Client: How can a nanobody grip a site that mixes greasy side chains with polar groups and exposed backbone? My target is a DUF1579 family protein from Alphaproteobacteria.

Target sequence: MFRSAAALAALALTAGAAHAQAPAASPCQGPEDRQMDFWVGDWDLEFDNPNGTVGRATNRITRDEFGDCVIAEHFEQTDIGYVGASWSVYDPQTGQWRQTWVDNAGTPFFLVGGPVEGQPHIFELRTTEPRGAQTPAMRRMIWEQVTEDSLVWRWQTEQADGSWADAWVRRYRRRG

Starting nanobody: EVQLVESGGGLVQAGGSLRLSCVASGIILRYLYVAWYRQPPGNERDWVATIQFRVPDYADSVKGRFTVSRDNAKNTLYLQMNSLEPEDTATYYCWDQDAYIWGQGTLVTVSS

A model of the two together, with the target as the first chain:
């Protein structure tokens, strides 16, 4: 005998479904929703350019504009006039985080991922790149070496042999 | 397929000018760090000029003689080279850091 709520928990906030949890509770209160809390804050960034000069940027990451479900990012490299923004959210129906990135270079990215299996202090988002040949190589963001006041962020490009090259390595230091 | 293709090299007399092009295909250049390098015959590849978004920078040996520019509609980076000297003889390469890719190079020969 079929029970509708259990069979279609993906559609509903049904009582039977494990994650439609008791939840008269506010949305986004599971432990997975907290997996990117390490990133929240105001950050100063440094990184090495290929010619040996040091690049600098800022990143402000907040979690309060959309009722605590969304991590919002405002990135700025003022010396060259580059700015971008993202919104990241945990999707319990797929078990993945999703990010949408946009910037004033006009090249958006859409990414999915989460904590790396077997390496719980490493967080990964990979591009989905459904946009045809315009970005055929896979790209990913890696957050690692996370402490209370610092982390390392990598933007990597997949190589033909399946390895990942570091296009950018940005060192975060928390501001205040 | 993602490619950078340089063109515009050739033989020129000292004091002359050339304009190099680097055309991207399979990607849209974002210009977070796009650069010209050159490799003189028998030597290592040297940095020449960079454009980061809107900000150019140049090696001391080419300042005042070379200019980078971009044409977004053509997805193309340019290197205008003026007052060429025999020491500018090299194969010139385009690099896009964000896509992590080199072009194939274009040869410039400056005769005395």
């Amino acid at each position: 005998m079929f029970r509708s709520a259990a069979a279609l928990a993906a559609l509903a906030l049904t009582a039977g479904a494990a994650h439609a949890q008791a939840p008269a509770a506010s949305p986004c209160q599971g432990p997975e929703d907290r997996q990117m809390d390490f990133w929240v804050g105001d950050w100063d960034l440094e990184f090495d350019n290929p010619n040996g000069t040091v690049g600098r940027a800022t990143n402000r990451i907040t979690r309060d504009e959309f009722g605590d479900c969304v991590i919002a990012e405002h990135f700025e490299q003022t010396d060259i006039g580059y700015v971008g923004a993202s919104w990241s959210v945990y999707d319990p129906q797929t078990g993945q985080w999703r990010q949408t990135w946009v910037d004033n270079a006009g090249t958006p990215f859409f990414l999915v991922g989460g904590p790396v299996e077997g390496q719980p202090h490493i967080f990964e988002l990979r591009t989905t790149e459904p946009r045809g040949a315009q970005t055929p190589a896979m790209r990913r963001m890696i957050w690692e070496q996370v402490t209370e006041d610092s982390l390392v962020w990598r933007w990597q490009t997949e190589q033909a042999d399946g390895s990942w090259a570091d296009a950018w390595v940005r060192r975060y230091r928390r501001r205040g | 397929e993602v490619q950078l293709v340089e063109s515009g090299g050739g033989l020129v007399q000292a004091g002359g000018s050339l304009r190099l092009s680097c055309v991207a295909s399979g990607i849209i250049l974002r210009y977070l760090y796009v650069a010209w390098y050159r490799q003189p015959p028998g030597n290592e590849r040297d940095w020449v000029a960079t454009i980061q978004f809107r900000v150019p920078d140049y090696a001391d040996s080419v300042k005042g003689r070379f200019t980078v520019s971009r044409d977004n509609a053509k997805n193309t980076l340019y290197l205008q080279m003026n007052s060429l000297e025999p020491e500018d003889t090299a194969t010139y390469y385009c690099w896009d850091q964000d896509a992590y890719i080199w072009g194939q190079g274009t040869l410039v020969t400056v005769s005395s």

Consultant: It has to cover nonpolar surface while giving buried polar groups hydrogen-bond partners. Nothing here has been made or assayed, so structures and outcomes are all predictions. Numbering is sequential along each chain, including the nanobody.

Client: What does Q52A do in the binder's CDR2?

Consultant: Predicted affinity is about the same. Alanine gives up the hydrogen bond to target N49 but still meets target I80, so that bond seems dispensable here.

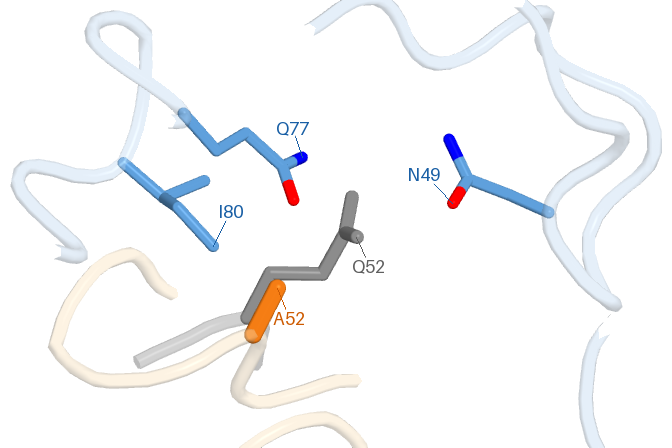
Q52A beside target N49, Q77 and I80, with the old side chain gray, the new one orange and target residues blue. Each close-up shows one of several predicted models, with close polar atoms joined by dashes; the text follows the consensus of the predictions, so the two can differ.

Client: And R54S, in the same loop?

Consultant: It makes no real difference to predicted affinity. Arginine hydrogen-bonds to the backbone of target G81, while serine has no lasting contact. That bond may be worth little because water can replace it.

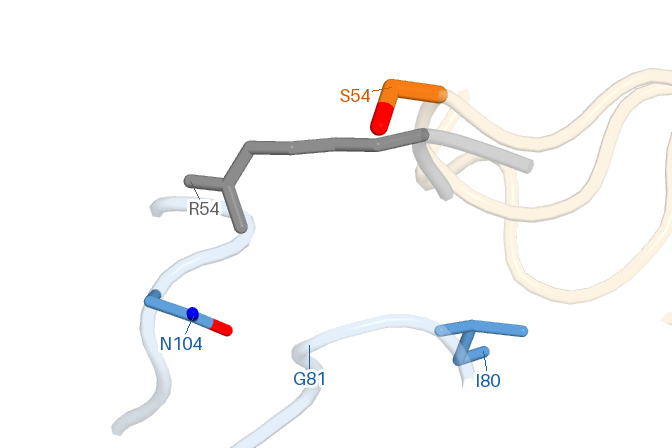
R54S with target I80, G81 and N104.

Client: What about I28T+Y33L+Q52D, across CDR1 and CDR2?

Consultant: This design is a poorer predicted binder. Leucine keeps tyrosine's contact with target P50 and W168 but loses N49 and N51, including the bond to the N51 backbone. Aspartate drops glutamine's bond to target N49, and binder position 28 stays peripheral. The cost can't be assigned to one swap.

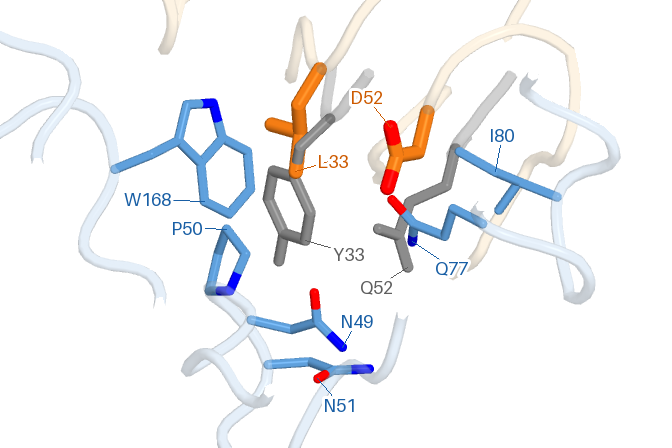
Y33L+Q52D with target N49, P50, N51, I80 and W168.

Client: How does Q97L fare in CDR3?

Consultant: Predicted affinity is lower. Leucine lies against target P50, A167 and W168 as glutamine does, but cannot hydrogen-bond to the A167 backbone. That suggests the position needs a polar tip as well as bulk.

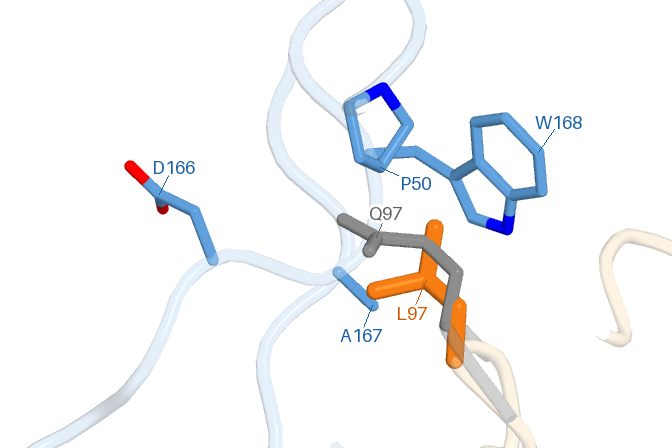
Q97L with target P50, A167 and W168.

Client: And R30Y, in CDR1?

Consultant: It is an equally good predicted binder. Arginine forms a salt bridge with target D103, bonds to Y82 and rests on T107 and F109, while tyrosine keeps only T107. But arginine also sits near the target's positive R139, so repulsion may offset its benefits.

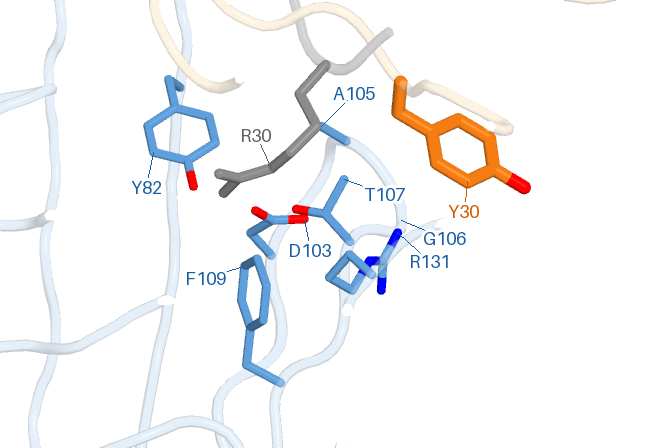
R30Y with target Y82, D103, T107 and F109.

Client: What happens with W95D, at the base of CDR3?

Consultant: It is a far poorer predicted binder, with no reliable placement on the target. Tryptophan only grazes target P50, so contacts don't explain this. Its large ring may support the nanobody's own loops in a way a small charged group cannot.

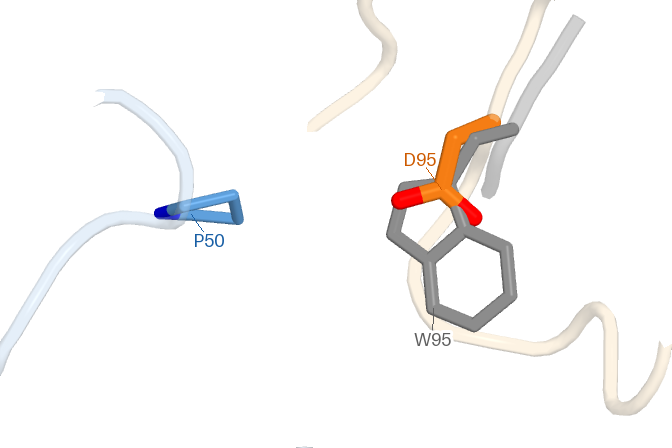
W95D beside target P50.

Client: And D98E, further along CDR3?

Consultant: Predicted affinity hardly moves. Aspartate pairs with target R139 and hydrogen-bonds to W155 and W168. The longer glutamate keeps only W155 of these and adds a backbone bond to T157, so the salt bridge appears optional.

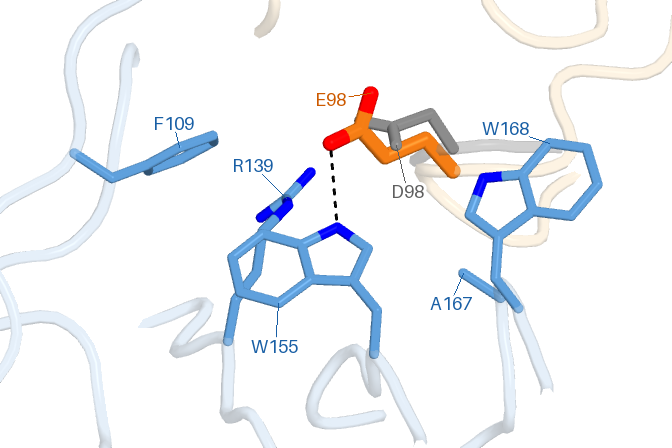
D98E with target R139, W155 and W168.

Client: What about Y33S, in CDR1?

Consultant: The design is neither a better nor a poorer predicted binder. Of tyrosine's partners, serine retains only target W168. The nanobody settles differently, and binder D57 now bonds to target N51, which may compensate. The starting sequence remains the baseline.

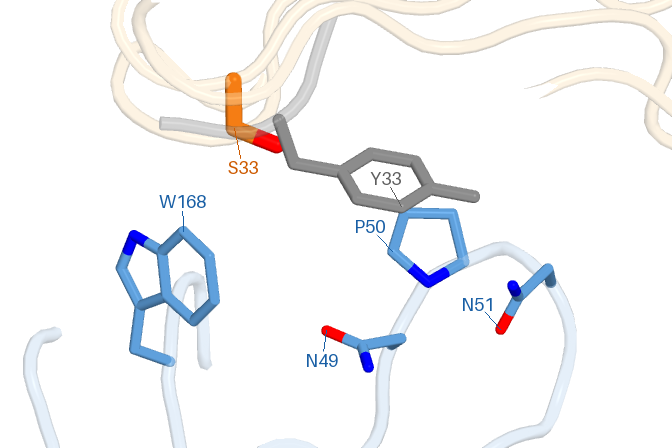
Y33S with target N49, P50, N51 and W168.

Client: How about R30S+R54K+D57E, across CDR1 and CDR2?

Consultant: Predicted affinity is higher, and this design becomes the baseline. Serine and lysine keep none of the arginines' contacts, and glutamate, like aspartate, only brushes the target around N51. Elsewhere, binder Y31 gains contact with target A105, and framework Y37 bonds to the target's P50 backbone, while the bond from binder Q52 to target N49 disappears. Relief of repulsion near target R139 might help, but no swap can be credited individually.

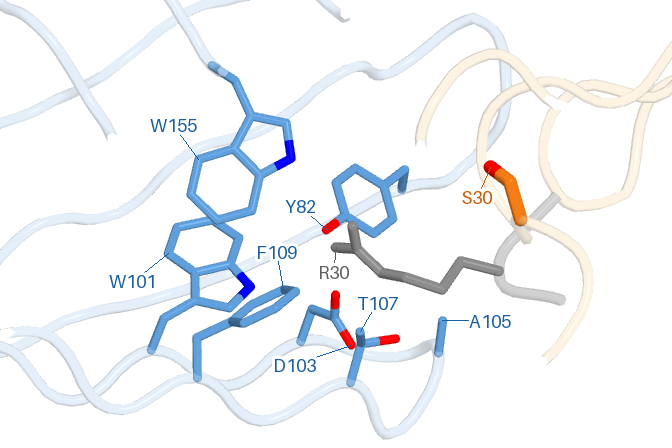
R30S with target Y82, D103, T107 and F109.

Client: What does Q52A do on this baseline?

Consultant: Here it gives a poorer predicted binder. Both glutamine and alanine touch target I80, so the contacts offer no clear explanation. Evidently a swap's effect can depend on the surrounding sequence.

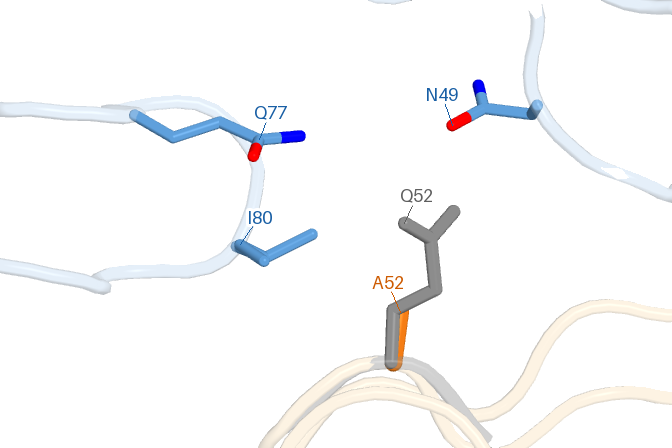
Q52A on the new baseline, with target N49, Q77 and I80.

Client: And Y31F+Y33N+A99G, in CDR1 and CDR3?

Consultant: Predicted affinity is much lower, and no trustworthy complex emerges. In the baseline, binder Y31 meets target A105, binder Y33 lies against target P50 and W168 and bonds to the N51 backbone, and binder A99 is marginal. Losing the ring at 33 or loosening CDR3 with glycine could contribute, though Y33S is tolerated in the starting sequence.

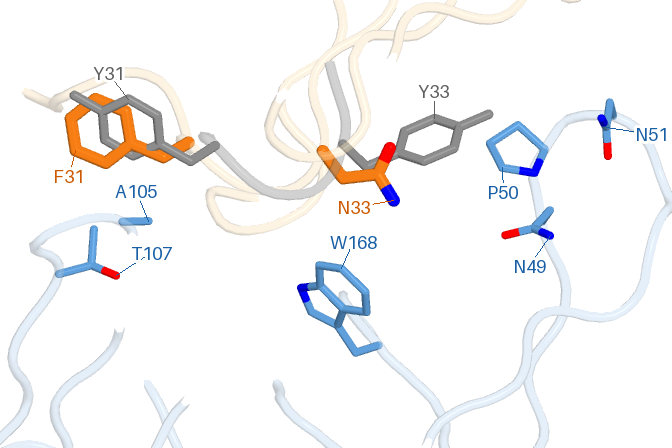
Y31F+Y33N with target P50, N51, A105 and W168.

Client: What about Y31V+E57S+A99L, one in each CDR?

Consultant: That makes a poorer predicted binder. Valine still reaches target A105, serine skims N51, and leucine adds no firm contact near R139 or T157. Such similar contacts leave the decline unexplained.

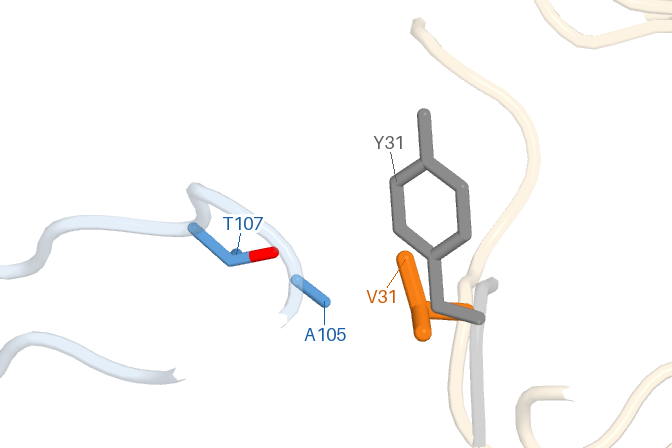
Y31V with target A105 and T107.

Client: And G26S+Y31F+L32G, all in CDR1?

Consultant: This design has lower predicted affinity. Serine loses glycine's faint touch on target Q134, and phenylalanine meets T107 instead of A105. Glycine at 32 gives up leucine's nonpolar contact with target Y82, a plausible cost, though not an isolated one.

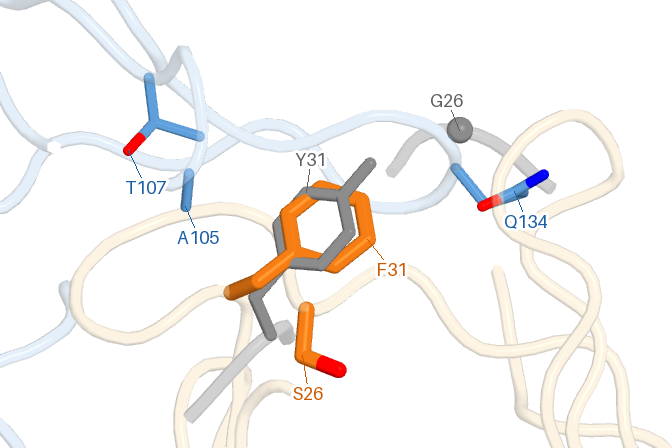
G26S+Y31F with target A105, T107 and Q134.

Client: How does Y31V+F53Y+D98S fare, spanning the CDRs?

Consultant: It is a much poorer predicted binder, and its position on the target is uncertain. In the baseline, binder Y31 touches target A105, binder F53 nestles among target I80, G81, N104 and A105, and binder D98 bonds to target T157 and W168. An added hydroxyl might crowd the site at 53, or serine might fall short at 98, but these effects can't be separated.

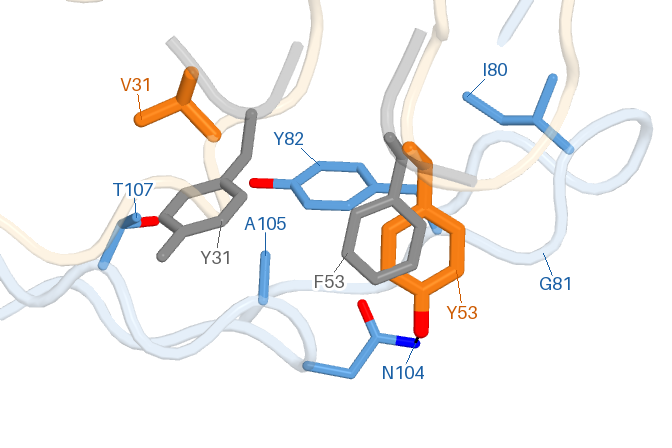
Y31V+F53Y with target I80, G81, N104 and A105.

Client: What about Y31P alone, in CDR1?

Consultant: Predicted affinity is higher, so proline joins the baseline. It keeps tyrosine's contact with target A105 and adds T107. Its compact ring probably suits these small side chains, and its restricted backbone may hold CDR1 in a fitting shape.

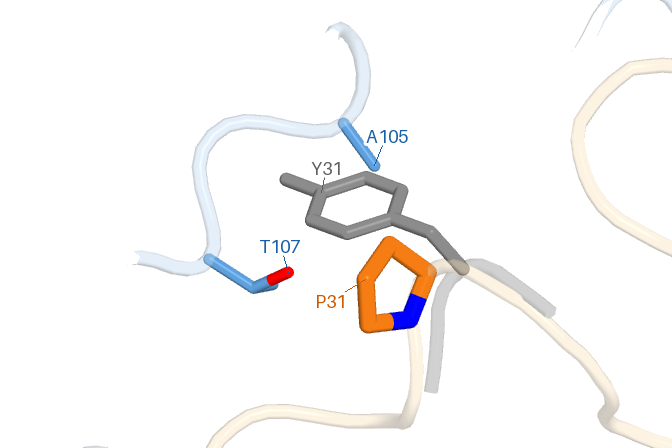
Y31P with target A105 and T107.

Client: And I28T+P31Y+Y33L, within CDR1?

Consultant: Predicted affinity is far lower. Threonine loses isoleucine's slight contact with target A133 and Q134, and leucine loses target N49 and the bond to the N51 backbone. Tyrosine at 31 touches target A105 and T107 as proline does, yet reverses a favorable swap, hinting that loop shape matters. The shares of the loss are unknown.

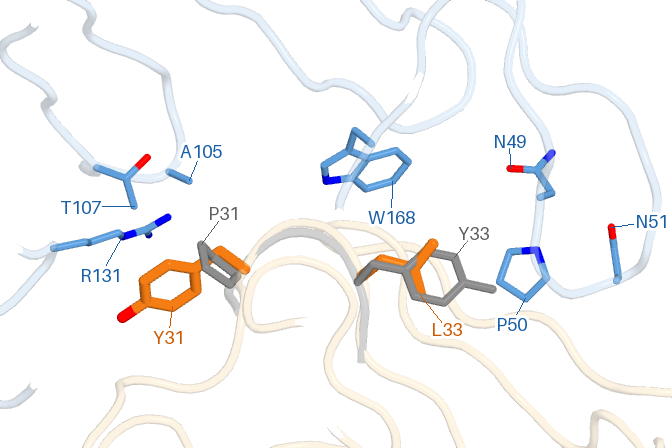
P31Y+Y33L with target N49, N51, A105 and T107.

Client: Which design comes out best overall?

Consultant: The one carrying R30S+Y31P+R54K+D57E. It is a far better predicted binder than the start, with a confidently modelled interface.

Final nanobody: EVQLVESGGGLVQAGGSLRLSCVASGIILSPLYVAWYRQPPGNERDWVATIQFKVPEYADSVKGRFTVSRDNAKNTLYLQMNSLEPEDTATYYCWDQDAYIWGQGTLVTVSS

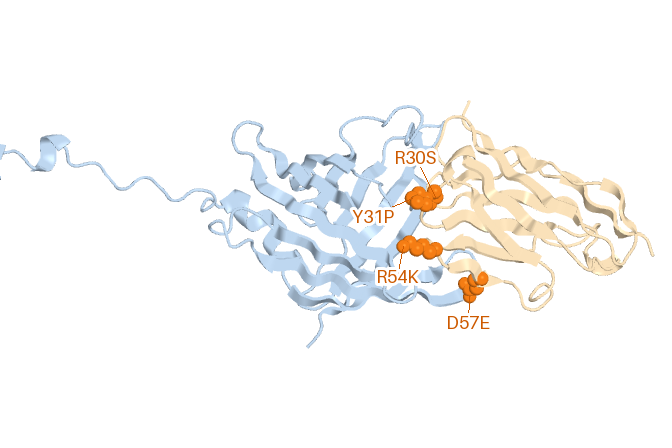
The final complex, target pale blue and binder pale orange, with side chains that differ from the start as orange spheres.

Client: So what does this target want from a binder?

Consultant: The predictions favor nonpolar contact edged with hydrogen bonds. The clearest preferences are proline at binder 31 against target A105 and T107, glutamine at 97 to reach the target's A167 backbone, and tryptophan at 95. Glutamine at 52 is also favored once the other loop changes are present, and in the final complex it bonds to target Q77.

With less direct evidence, they favor keeping binder L32 against target Y82, F53 by target I80 and A105, Y33 across target P50 and W168, and an acidic residue at 98 near the target's tryptophans. Binder Y37 and E57 add bonds to target P50 and N51, while the arginines at 30 and 54 appear expendable. The predictions discourage aspartate at 95, leucine at 97 and, more tentatively, combinations that strip the side chain at 32 or put leucine or asparagine at 33.